The target is a plasmid stabilization protein from the Bacteroidota/Chlorobiota group.

Target sequence: MYSIEVKKSALKELAQITLPYSRKIVEAIDNLATNPRPEGVKKLKGEEAFRIRVADYRIIYTIEDVIKIVEVQRIRHRKDAYKG

Starting nanobody, numbered sequentially along the chain: EVQLVESGGGLVQPGGSLRLSCAASGRISSILDMGWYRQAPGKGRELVAGIVVASGNIGYADSVKGRFTISRDNAKNTLYLQMNSLRPEDTAVYYCAFVIPDDAGDSYVLEDYWGQGTLVTVSS

Every outcome here is a prediction drawn from computed structures of the binder on its target, and nothing was measured.

The first round swapped G to K at position 50 in the binder's CDR2 and D to T at position 106 in CDR3. Predicted binding was far weaker. G50 had only grazed the target's L19, and D106 its K8. The variant had no reliable pose, so neither swap could be singled out.

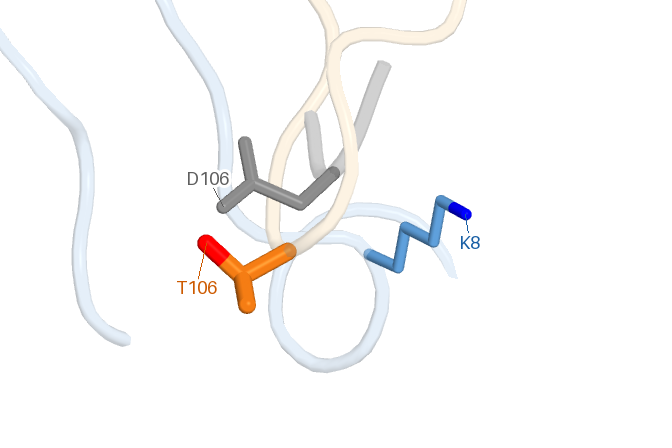
D to T at position 106 near target K8, with the old side chain gray, the new one orange and target residues blue. Throughout, dashed lines are the polar contacts of just the one model drawn; the description keeps to bonds found in a majority of the models.

Round two changed L to F at position 32 in CDR1 and ranked far lower. L32 had rested against the target's helical L11, L14 and A15. An aromatic ring keeps that hydrophobic character in a different shape, but with no dependable pose the cause remained unclear.

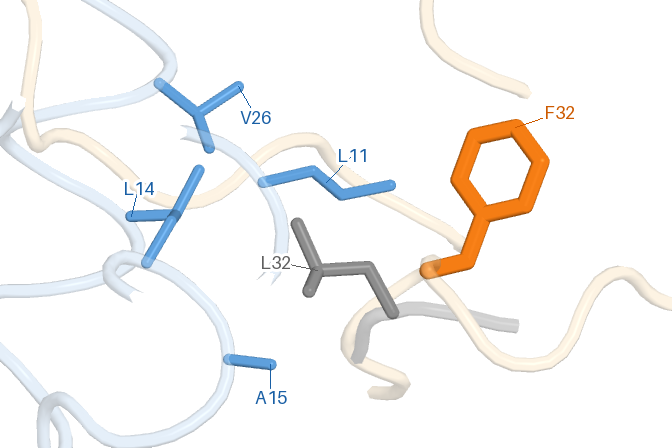
L to F at position 32, overlaid on the earlier pose, with target L11, L14, A15 and V26.

Next came two CDR3 swaps, L to K at position 110 and D to G at position 112, which the calculation strongly disfavored. L110 had leaned on target V6, and D112 had formed a salt bridge with target R23. No convincing pose emerged. Putting a charge on a hydrophobic contact and deleting an ion pair could each have been costly.

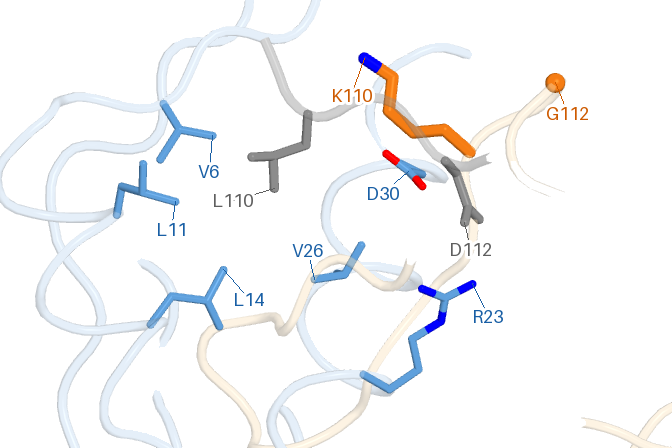
L to K at position 110 and D to G at position 112, overlaid on the earlier pose, with target V6, L11, L14, R23, V26 and D30.

With V to I at position 99 in CDR3, predicted binding was about the same. The longer side chain still touched target V26 and also reached R23, to no evident benefit. The starting design remained the current lead.

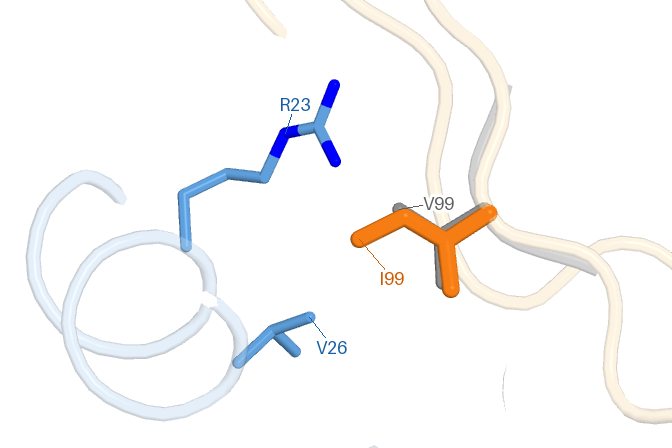
V to I at position 99 beside target R23 and V26.

Round five swapped A to N at position 97, at the base of CDR3, and the modelled interaction got stronger. Alanine had hardly reached target R23, whereas asparagine hydrogen-bonded to it. A neutral amide is a good acceptor for arginine, which probably outweighed the loss of the salt bridge between binder D33 and R23. This became the current lead.

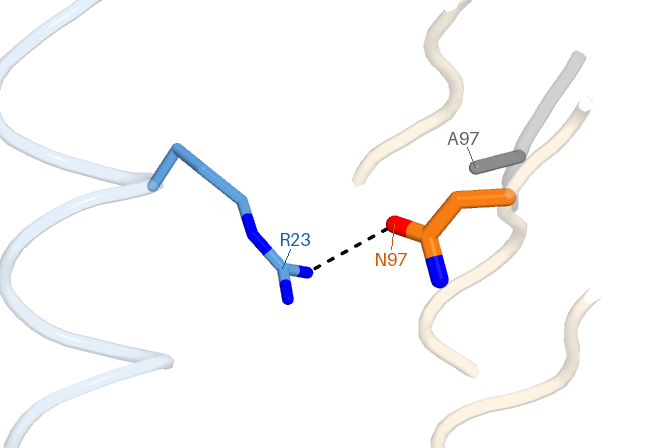
A to N at position 97 beside target R23.

Changing S to P at position 107 in CDR3 ranked far lower. Serine had hydrogen-bonded to target E5, and the variant found no trustworthy pose. Proline lacks the hydroxyl and restricts the backbone, so it may also have disturbed the pairing of neighboring binder Y108 with the target strand at V6.

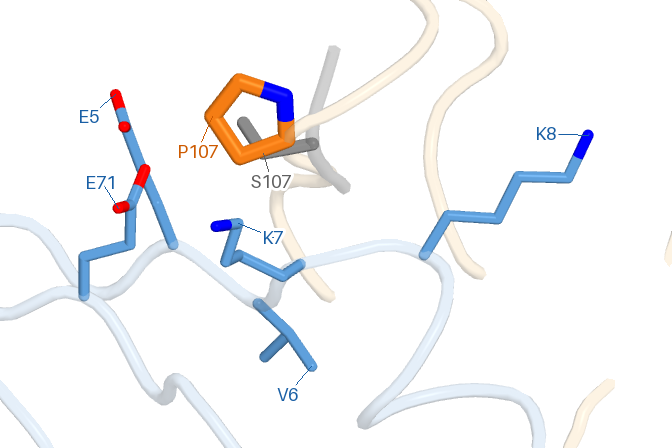
S to P at position 107 with target E5, V6, K7, K8 and E71.

Round seven combined I to A at position 51 with A to V at position 54, both in CDR2. Predicted binding was much weaker. I51 had only brushed target L19, and A54 target A15 and Q16. Such light contacts did not explain the result, and the variant's pose was uncertain.

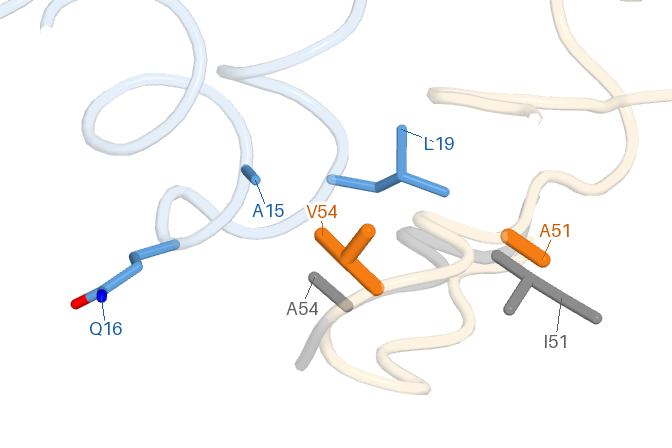
I to A at position 51 and A to V at position 54 near target A15, Q16 and L19.

D to E at position 106 left the ranking essentially unchanged and was not kept. Both acids stayed at the fringe of target K8. Elsewhere, binder D33 gained a hydrogen bond to target S22, while binder N57 lost one to the backbone of target L19.

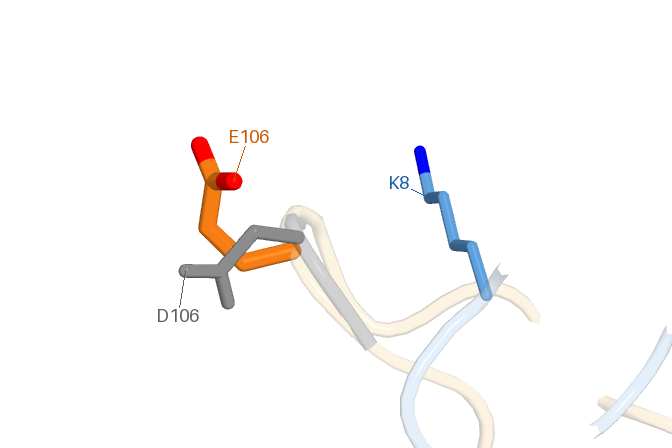
D to E at position 106 near target K8.

The pairing of N to P at position 97 with D to Q at position 106 was heavily disfavored. Proline bonded to target R23 through its backbone, and glutamine skimmed target K7 and K8 as aspartate had. Binder D33 even regained its salt bridge. Losing the amide at 97 or stiffening the loop's base might have been responsible, though neither swap was tested alone.

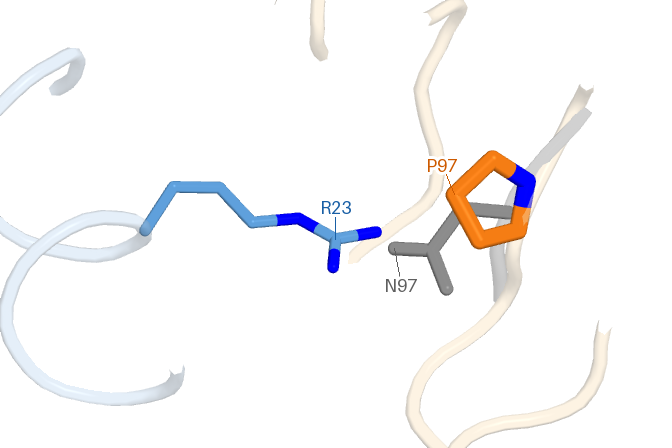
N to P at position 97 beside target R23.

When round ten swapped V to Y at position 52 in CDR2, the modelled interaction got far weaker. Valine had sat against target L19, in a loop. No reliable pose was found with tyrosine, whose ring was plausibly too bulky for the site.

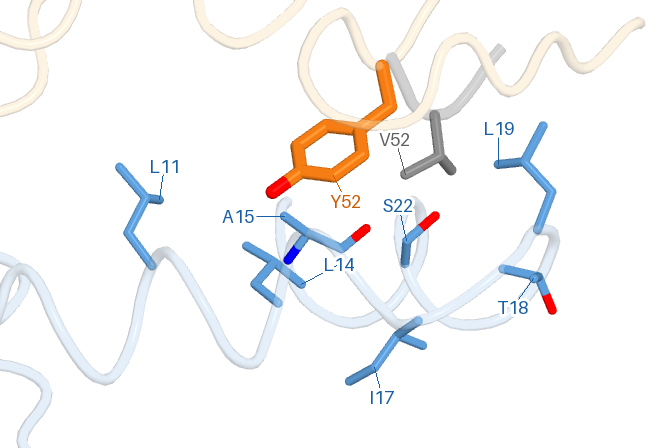
V to Y at position 52 with target L11, L14, A15, I17, T18, L19 and S22.

Round eleven revisited L to F at position 32, now with D to H at position 112. The pair ranked higher and became the current lead. F32 covered target L11, L14 and A15, as leucine had. H112 gave up the salt bridge to target R23, but replaced an acid-to-acid approach to target D30 with packing and a hydrogen bond.

Binder D33 and D106 gained salt bridges to target R23 and K7, and binder S55 bonded to the backbone of target A15, while binder N57 and V99 lost contacts. Relieving repulsion at D30 may have helped. Since F32 alone had fared badly before N97 arrived, its effect seemed to depend on its surroundings.

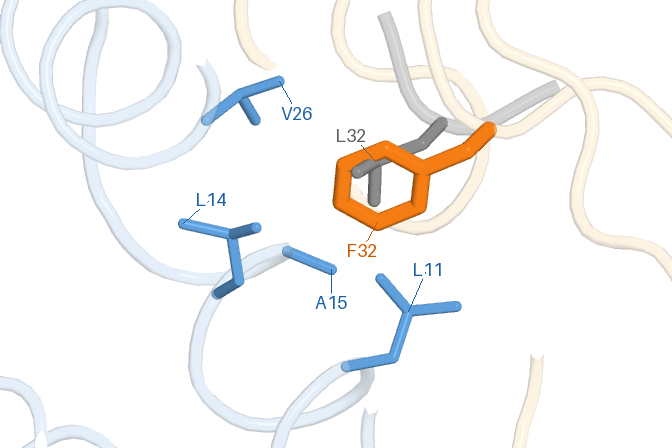
L to F at position 32 with target L11, L14, A15 and V26.

D to F at position 106 made little difference to predicted binding, so aspartate stayed. The swap removed a salt bridge with target K7 and a backbone hydrogen bond with K8, but also a like-charge approach to target E71. These effects may have roughly cancelled.

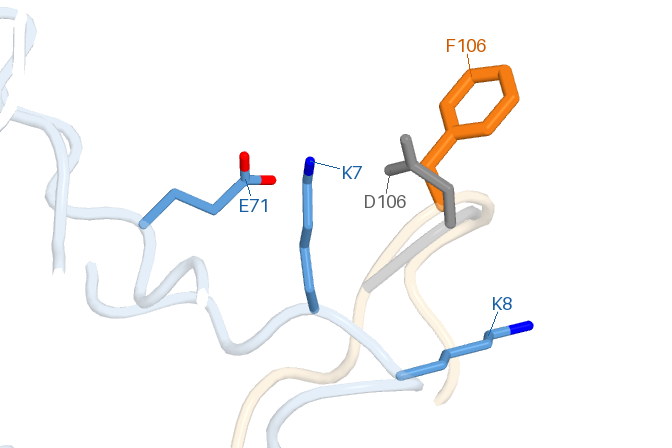
D to F at position 106 near target K7, K8 and E71.

Round thirteen joined G to S at position 35 in CDR1 with S to L at position 107, and ranked lower. Where glycine had made no lasting contact, S35 hydrogen-bonded to target R23. L107 spread across target E5, V6, K7 and E71 but could not hydrogen-bond to E5, and binder D106 lost its salt bridge. Leucine may have suited this charged surface poorly, although S35 could have shared the blame.

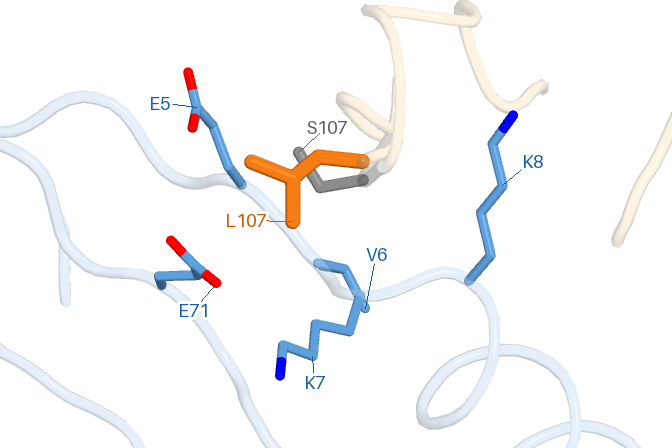
S to L at position 107 with target E5, V6, K7, K8 and E71.

The calculation also disfavored N to R at position 97. Arginine reached target E27 for a salt bridge, but replaced the hydrogen bond to target R23 with a nearby like charge. That repulsion and the lost bond apparently cost more than the ion pair returned.

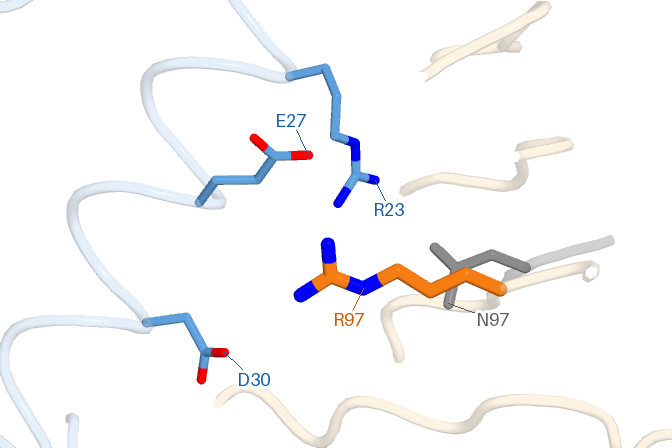
N to R at position 97 with target R23, E27 and D30.

Two CDR3 swaps followed, P to I at position 101 and S to T at position 107. Predicted binding was stronger, and both entered the current lead. I101 lay against target L11, as proline had. T107 kept the hydrogen bond to target E5 and added packing on E5, V6, K7 and E71.

Binder V109 now touched E5, and L110 formed a backbone hydrogen bond with target I4, though it left L11 and binder D106 lost its salt bridge. The loop seemed to pair more fully with the target strand. Threonine's strand preference or the release of proline's constraint could have encouraged that.

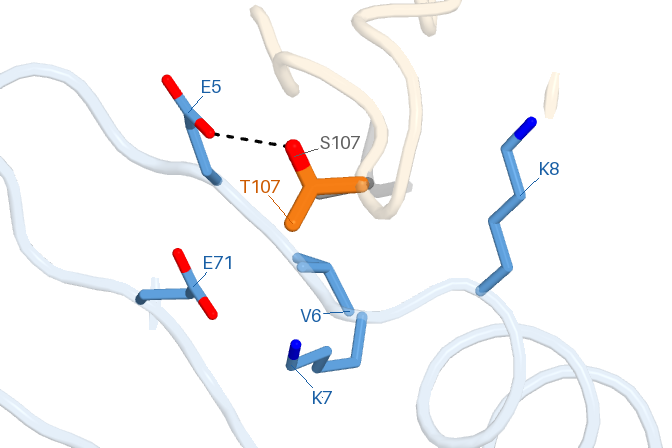
S to T at position 107 with target E5, V6, K7, K8 and E71.

Round sixteen swapped G to Y at position 50 and ranked much lower. Tyrosine pressed on target L19 and R23, but binder D33, L47 and V52 lost their packing on target R23, P20 and L19, respectively. Together with the earlier lysine variant, this suggested little room for a large side chain.

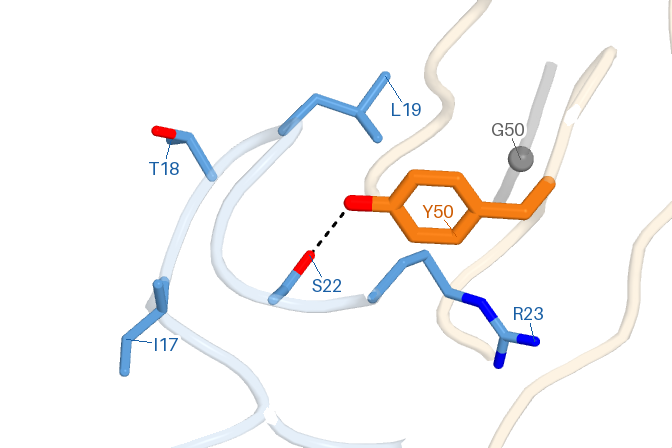
G to Y at position 50 with target I17, T18, L19, S22 and R23.

With G to L at position 35 and V to P at position 109 in CDR3, the modelled interaction weakened sharply. L35 moved against target R23, while binder D33 and framework Y37 lost their packing there, and Y37 lost a hydrogen bond to target E27. P109 scarcely touched target E5, which valine had covered. Crowding at R23 or proline in the paired strand may have outweighed new hydrogen bonds from binder N57 and H112.

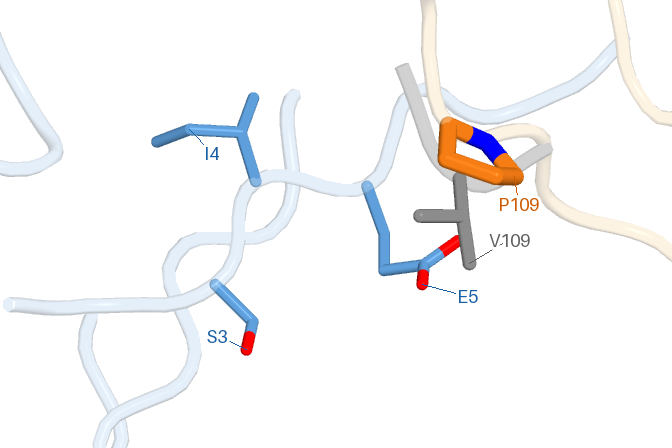
V to P at position 109 near target S3, I4 and E5.

Round eighteen made D to N at position 33 in CDR1 and S to D at position 55 in CDR2. It ranked far lower. N33 still touched target R23 but lacked the charge for a salt bridge. D55, with no hydroxyl to donate, lost the hydrogen bond to the backbone of target A15, and binder L47 slipped off target P20. Either polar loss could have mattered.

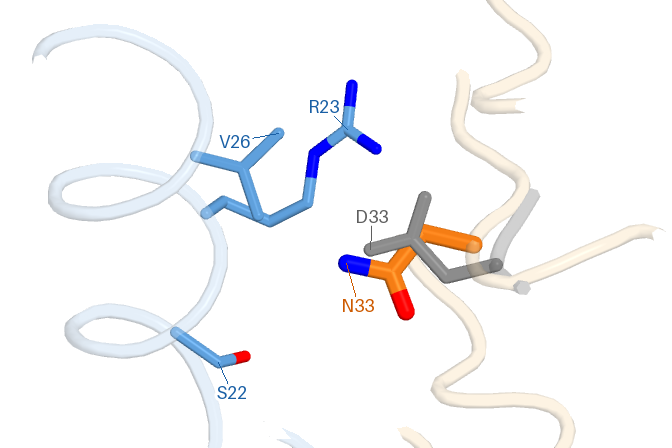
D to N at position 33 with target S22, R23 and V26.

G to Y at position 59 in CDR2, together with T to R at position 107, was strongly disfavored. Y59 covered target L19 and P20, where glycine had made little contact, and R107 formed salt bridges with target E5 and E71. However, threonine's broad packing shrank to E5 alone, binder V109 left E5, and binder L110 lost its backbone bond to target I4. The bulkier residues may have gained their contacts at the expense of strand pairing.

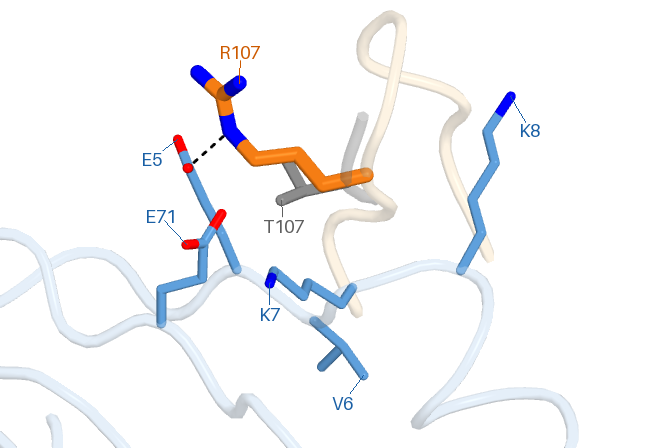
T to R at position 107 with target E5, V6, K7, K8 and E71.

The best design overall was the lead from round fifteen, carrying F32, N97, I101, T107 and H112. Its modelled interface was confident, and its predicted binding was far stronger than the starting design's.

Final sequence: EVQLVESGGGLVQPGGSLRLSCAASGRISSIFDMGWYRQAPGKGRELVAGIVVASGNIGYADSVKGRFTISRDNAKNTLYLQMNSLRPEDTAVYYCNFVIIDDAGDTYVLEHYWGQGTLVTVSS

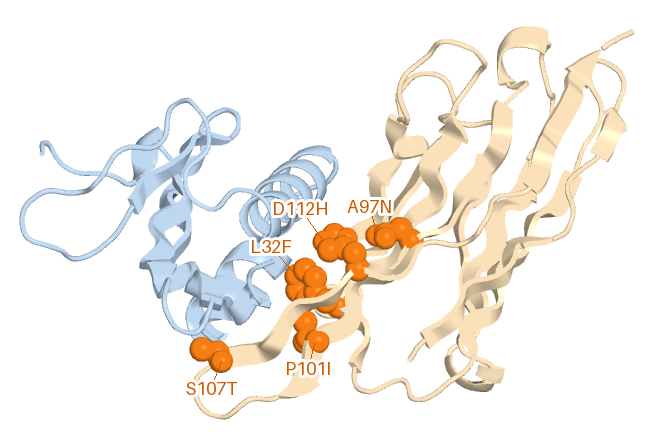
The whole final complex, with the target pale blue, the binder pale orange and the side chains that differ from the start as orange spheres.

The predictions favored a CDR3 running along the target's first strand, with binder D106, Y108 and L110 making backbone bonds to target K8, V6 and I4. Binder position 107 did best with a small hydroxyl side chain facing target E5. Hydrophobic binder residues covered the target's helices and the loop between them: F32 and I101 at L11, V99 at V26, V52 at A15 and L19, and L47 at P20. Around target R23, the calculation favored acidic D33, aromatic Y37 and the neutral amide of N97. The best design also had S55 bonded to the target's A15 backbone and H112, rather than an acid, beside target D30.

The predictions argued against large side chains at binder positions 50 and 52, a positive charge at 97, and proline at 107. On the less certain evidence of paired swaps, they also disfavored enlarging G35, proline at 97 or 109, and long side chains at 107. New contacts tended not to help when they displaced those around R23 or along the strand.